Substitutions in a nanobody against Cyclase

The nanobody covers a patch of Cyclase made of loops and adjoining strands, next to a helix. The patch offers threonines, a proline, exposed backbone and a few charged side chains. No experimental measurements were used, so all structures and binding effects here are computational predictions.

Target sequence: MSLETNKELIRRFYTEIDAGNIDALDELVDENYLDHSPAPFPGLEASGREGLKQEFRLFWEATPGTHRIEDQVAEGDKVVTRLLCSGTHTGDLPGIPATGNRMEMTATVIHRIENGRIAEKWSDKDVLAMLQQLGVIPAATR

Starting nanobody: EVQLVESGGGVVQPGGSLRLSCVASRITVEDYDMAWYRQTPGNQRDWLATITDGGKTYYADSVKGRFTVSRDNAKNTVYLQMNSLRPEDTALYYCRDVDDDYWGQGTLVTVSS

Backbone model:
Amino acid sequence: MSLETNKELIRRFYTEIDAGNIDALDELVDENYLDHSPAPFPGLEASGREGLKQEFRLFWEATPGTHRIEDQVAEGDKVVTRLLCSGTHTGDLPGIPATGNRMEMTATVIHRIENGRIAEKWSDKDVLAMLQQLGVIPAATR
Amino acid sequence: EVQLVESGGGVVQPGGSLRLSCVASRITVEDYDMAWYRQTPGNQRDWLATITDGGKTYYADSVKGRFTVSRDNAKNTVYLQMNSLRPEDTALYYCRDVDDDYWGQGTLVTVSS
Repeated sequence: MSLETNKELIRRFYTEIDAGNIDALDELVDENYLDHSPAPFPGLEASGREGLKQEFRLFWEATPGTHRIEDQVAEGDKVVTRLLCSGTHTGDLPGIPATGNRMEMTATVIHRIENGRIAEKWSDKDVLAMLQQLGVIPAATR
Repeated sequence: EVQLVESGGGVVQPGGSLRLSCVASRITVEDYDMAWYRQTPGNQRDWLATITDGGKTYYADSVKGRFTVSRDNAKNTVYLQMNSLRPEDTALYYCRDVDDDYWGQGTLVTVSS
């Protein structure tokens, strides 16, 4: 309802997934959740809330780490969160065997809140930096 | 600058064991993610095992159950215990400070009959 309550919902969302409590998403995320920027990995077939849970299970297993909130802004039914995502690549991602590399990736995520739950997401992530740190794409050189 | 010095490599028969050591200077191994890699000629370095600053350990599937990473903080040393060695484990083994991307010079392990 309030802008601060919406921000608190998003903070709890990241706290729960960083703790590995993926089933907490049943309380936090709408069943028909829509992600406009889904992860492009084969095998992530489920949609909605179940699709989000499947995605986070993959990353929890492959790149354990955290989502540090750098900033939040809220207006209307939306919360914008600026994140520093970090982890260690110690499990396989599809097409990318574990490298042992540390990775950090910035992200800006817009969540729409409806009926006290996360209903919709748009995100921009620095995937190039992530792929460079994992050695999938060469780092920029001069 | 950080220095990592590996030792403990040698020649061993299949099924044998070796313990590799990595002594660090200019960093405290307890404060960093430390890892072991290996490399055969003409190939990229393969990640084997990590011990995190919190003491949690991770292993590549190829060595899980045979290799154990550990550390002795008083000696500022990271270990790789290698058991049930196979000829395909023959490689140059490197210790790495993952956070700062420093590598040792490597220690050679040869598994042959």

Residues are numbered sequentially along each chain, not by an antibody scheme. In the binder's framework, Y37 hydrogen-bonds to the backbone of target T99, W47 rests against target T90, A98, T99 and G100, and D61 lies near the like-charged target D92. Binder CDR2 meets target P64 and T90, while CDR3 meets target N101 and R102. Each variant is built on the best design so far, called the template, and compared with it.

1. R96G removes the CDR3 side chain that hydrogen-bonds to target N101. The predicted result is a large loss of binding relative to the template. No reliable bound arrangement emerges, which suggests that the arginine helps position the binder, through its hydrogen bond or its bulk.

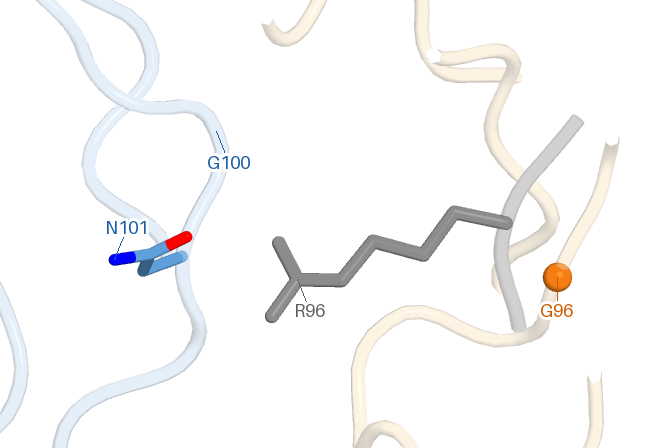
R96G near target G100 and N101, with the old side chain gray, the new one orange and target residues blue. Each close-up shows one of several predicted models, with close polar atoms joined by dashes; the text follows the consensus of the predictions, so the two can differ.

2. Y58K replaces a CDR2 tyrosine lying against target P64 and T90, and D99Q neutralizes a CDR3 aspartate that forms a salt bridge with target R102. The predicted affinity exceeds the template's, and both substitutions are carried forward. Binder K58 keeps the T90 contact, and Q99 rests against R102. The pair makes the binder more positive, which may suit nearby acidic residues such as target E61, but neither change can be credited alone.

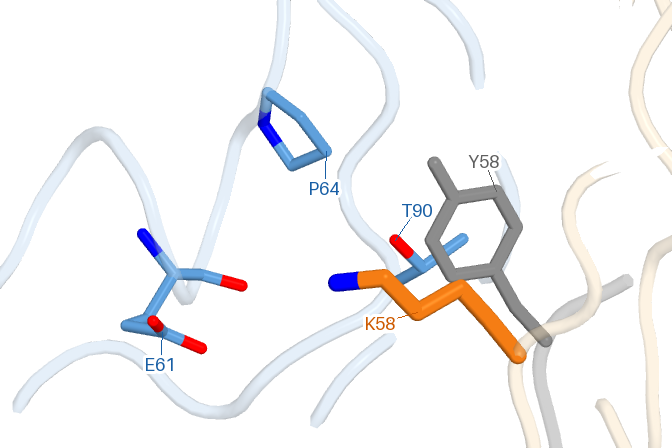
Y58K with target E61, P64 and T90.

3. T50I changes a CDR2 threonine that grazes target T90, while R96F puts an aromatic ring in place of the partner of target N101. The modelled complex seems far more loosely bound, with no dependable placement of the binder. Phenylalanine cannot supply arginine's hydrogen bond, though T50I may also contribute.

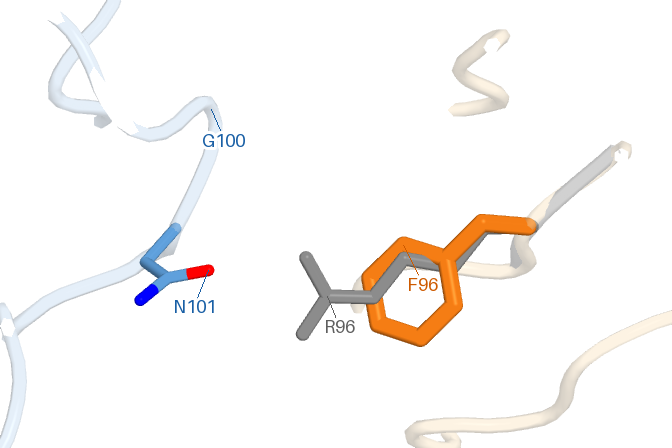
R96F, overlaid on the earlier design's pose, with target G100 and N101.

4. T50Y and R96Y put tyrosines at the same two binder positions, by target T90 and N101. Were the binder to take on both, the expected result would be a large loss of binding. The complex is left undefined. Tyrosine can hydrogen-bond, but two rigid rings may be hard to accommodate here.

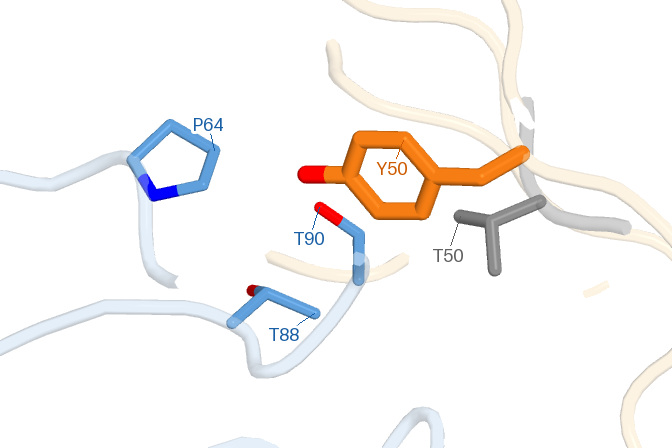
T50Y with target P64, T88 and T90.

5. R96H shortens the residue bonded to target N101, and V98A trims a CDR3 valine that lies against target R102. Predicted binding falls far below the template's, and no convincing pose is found. Histidine lacks arginine's reach and is usually uncharged, while alanine offers less packing surface, so either could be responsible.

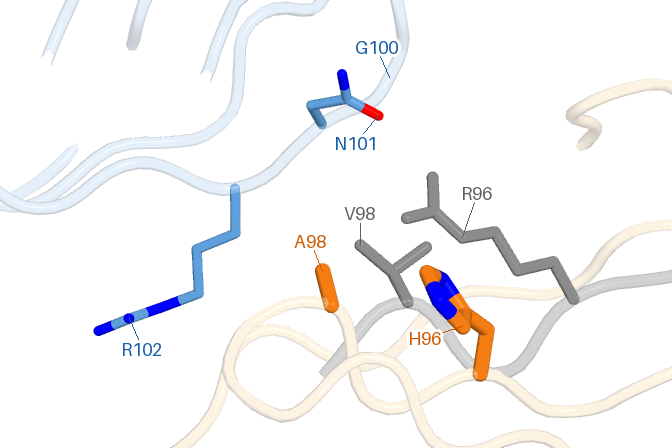
V98A and R96H with target G100, N101 and R102.

6. K56R exchanges one positive side chain for another at a CDR2 position with no persistent target contact. The predicted affinity roughly equals the template's, so the lysine stays. The arginine only brushes target W60, apparently too lightly to matter.

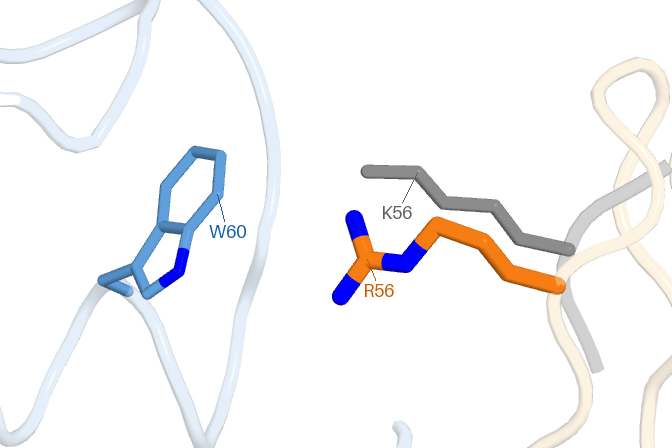
K56R with target W60.

7. V98E puts an acid in place of the valine resting on target R102. The modelled complex seems much more loosely bound, and the binder has no clear position. Although a salt bridge might look attractive, the site appears to prefer a compact, nonpolar side chain to a longer, charged one.

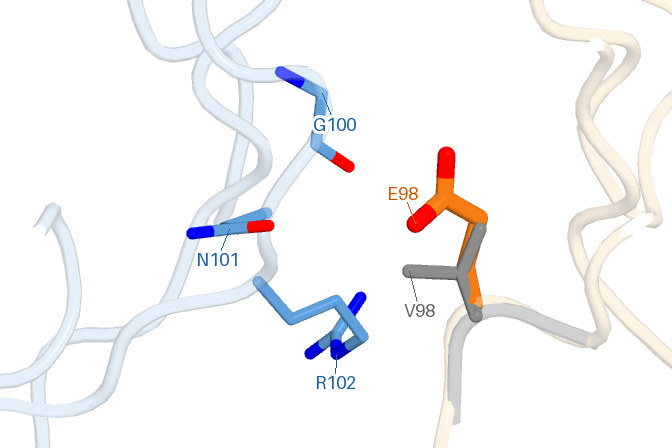
V98E, overlaid on the earlier design's pose, with target G100, N101 and R102.

8. V98K and Q99G alter both CDR3 residues that lie against target R102. Adopting them would be expected to weaken binding greatly. No trustworthy pose remains. Lysine could repel the target arginine, and glycine removes a contacting side chain while making the loop more flexible, but their effects are not separated.

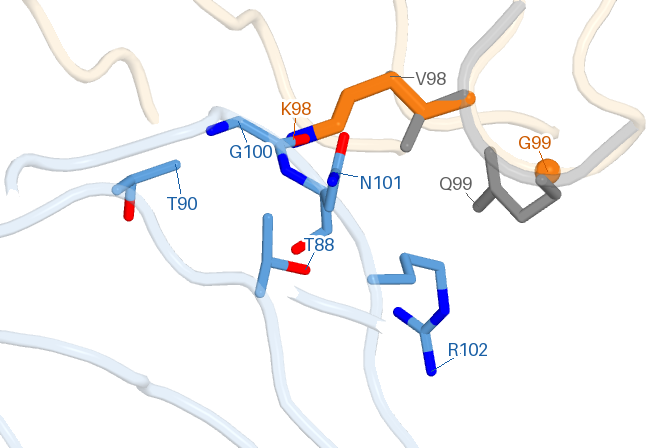
V98K and Q99G, overlaid on the earlier design's pose, with target T88, T90, G100, N101 and R102.

9. D33T replaces a CDR1 aspartate that forms a salt bridge with target R102 in this template, and K58P replaces the lysine against target T90. The result is a predicted loss relative to the template. Binder T33 just reaches target T88, P58 still meets T90, and Y37 gains a hydrogen bond to the backbone of target G100. The lost salt bridge, or proline's constraint on the backbone, may outweigh that addition.

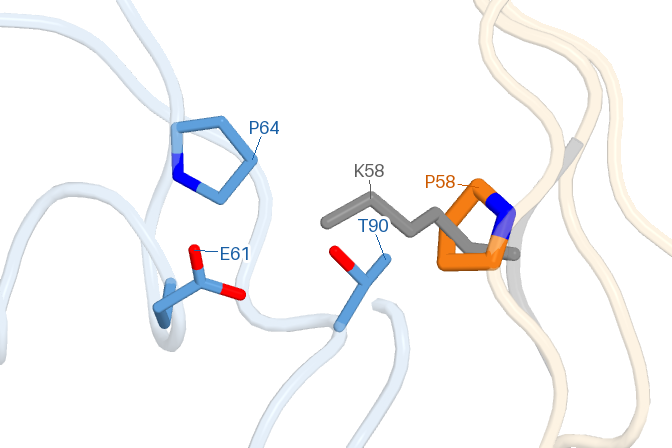
K58P with target E61, P64 and T90.

10. D33N removes the charge paired with target R102, and R96I removes the group bonded to target N101. The predicted affinity trails the template's by a wide margin, and the binder finds no well-defined position. Giving up two polar interactions at once is a plausible cause.

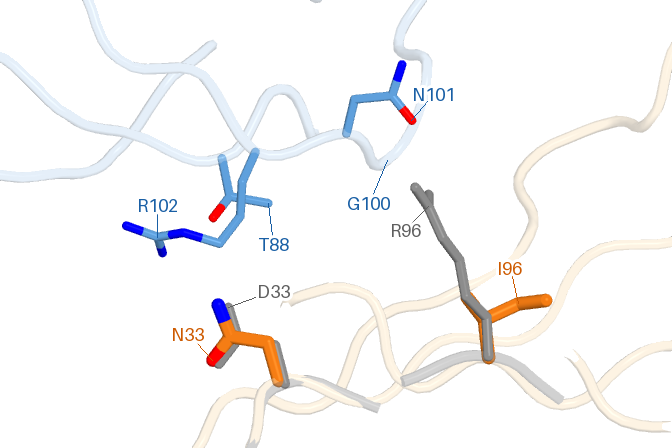
D33N and R96I, overlaid on the earlier design's pose, with target T88, G100, N101 and R102.

11. T50I and V98L enlarge the binder side chains that skim target T90 and rest on target R102. The modelled complex seems far looser, with no reliable pose. Even with binder R96 intact, added hydrophobic bulk does not help here, perhaps because one or both side chains fit poorly.

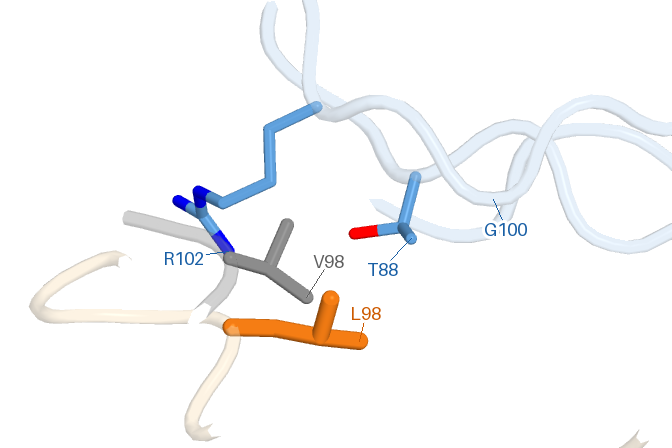
V98L with target T88, G100 and R102.

12. R96Y, now on its own, replaces the arginine that hydrogen-bonds to target N101. Making this change would bring a large predicted loss of binding, again without a credible pose. Since both glycine and tyrosine fare badly alone, the position probably needs arginine's reach, charge or bonding geometry more than mere volume.

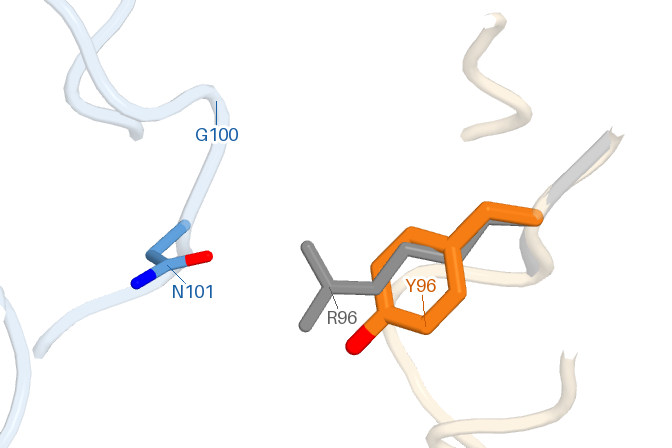
R96Y, overlaid on the earlier design's pose, with target G100 and N101.

13. R96Y is paired with V98D, changing the binder residues that meet target N101 and R102. Computed binding is far weaker than the template's, and the complex stays undefined. R96Y alone suffices for such a result, so all that can be said of the aspartate is that it offers no rescue.

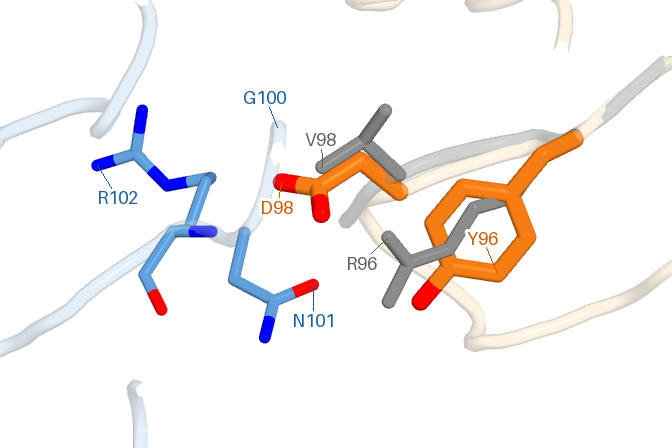
V98D and R96Y, overlaid on the earlier design's pose, with target G100, N101 and R102.

14. T52L puts a larger, hydrophobic side chain at a CDR2 position that has no lasting target contact. The predicted affinity exceeds the template's, and the substitution is kept. Leucine nestles against target P64 and T88, probably covering surface that threonine could not reach. Elsewhere, binder D33 now hydrogen-bonds to target T88, Y37 bonds to the backbone of target G100, and T50 sits more fully against target T90, suggesting that the whole interface settles.

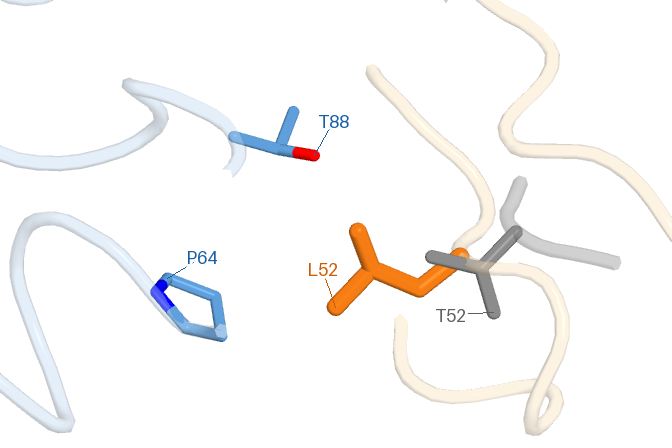
T52L with target P64 and T88.

15. D33T changes the aspartate now bonded to target T88. K58E reverses the charge of a lysine that, in the new template, touches target T90 and engages target E61 through a salt bridge and a backbone hydrogen bond. The modelled complex seems much more loosely bound. Binder T33 makes no stable contact, E58 keeps only T90, and K56 loses its own salt bridge to E61. Repulsion between the glutamates is a likely factor, alongside the missing T88 bond.

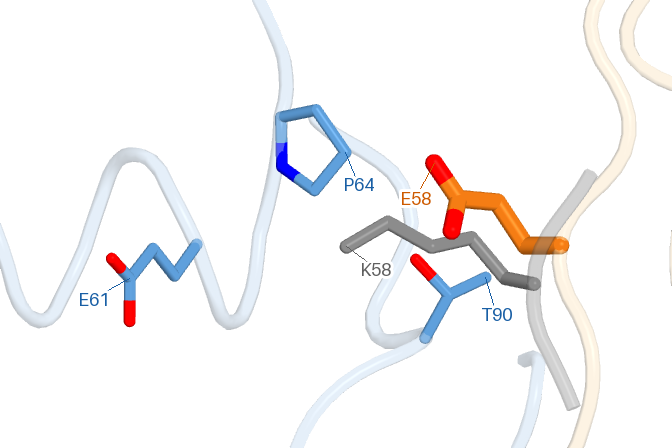
K58E with target E61, P64 and T90.

16. D33E lengthens the acid bonded to target T88, and T50I makes the residue against target T90 nonpolar. Were the binder to take on both, binding would be expected to weaken. Binder E33 keeps the T88 bond and adds a salt bridge with target R102, while I50 still meets T90. However, binder Y37 loses its bond to target G100 and K56 its bridge to target E61, so the larger side chains may shift the binder.

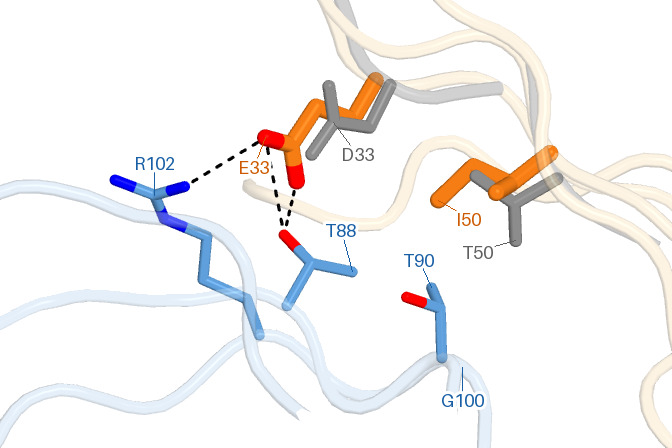
D33E and T50I with target T88, T90, G100 and R102.

17. T50D places a charge at the contact with target T90, and L52A shortens the leucine on target P64 and T88. The outcome is a large predicted loss against the template, with no dependable pose. Burying an acid and removing the leucine's packing could each be costly.

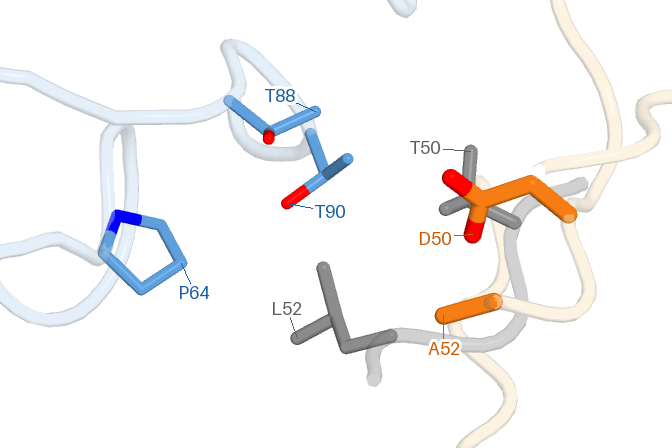
T50D and L52A with target P64, T88 and T90.

18. K56R replaces the lysine now paired with target E61, and T57L changes its CDR2 neighbour, which has no regular target contact. The predicted affinity exceeds the template's, and both are carried forward. Binder R56 keeps the salt bridge, lies against target W60 and hydrogen-bonds to its backbone, while L57 remains out of steady contact. Arginine's broad, flat end suits these interactions, but K56R was neutral on the earlier template, so the gain may depend on L52, L57 or both.

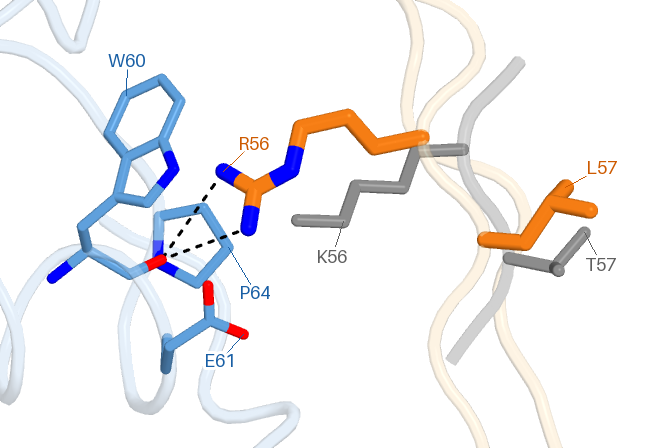
K56R and T57L with target W60, E61 and P64.

The best design overall is this last variant, carrying T52L, K56R, T57L, Y58K and D99Q. It is predicted to bind far better than the starting nanobody, although confidence in its modelled interface is only moderate.

Final nanobody: EVQLVESGGGVVQPGGSLRLSCVASRITVEDYDMAWYRQTPGNQRDWLATILDGGRLKYADSVKGRFTVSRDNAKNTVYLQMNSLRPEDTALYYCRDVQDDYWGQGTLVTVSS

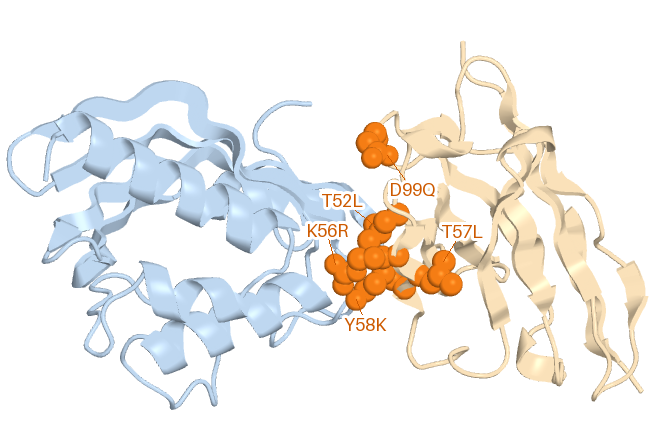
The final complex, with the target pale blue, the binder pale orange and side chains that differ from the start as orange spheres.

Against this target, the predictions favor keeping binder R96 for target N101 and a compact valine at binder position 98 beside target R102, where glutamine at 99 also fits. In CDR2, they favor a hydrophobic leucine at 52 over target P64 and T88, and positive side chains at 56 and 58 facing the helix at target W60 and E61. Binder D33 and T50 are best left as small polar partners for target T88 and T90, although they were only changed in pairs. Framework Y37 and W47 hold the target's T99 and G100 region but were never varied, nor was binder D61 near target D92.

The predictions argue against replacing binder R96 or putting an acid at 98 and, less directly, against an acid or proline at 58 and extra bulk or charge at 50. They also caution against judging a substitution by one new salt bridge, since contacts elsewhere can be lost with it.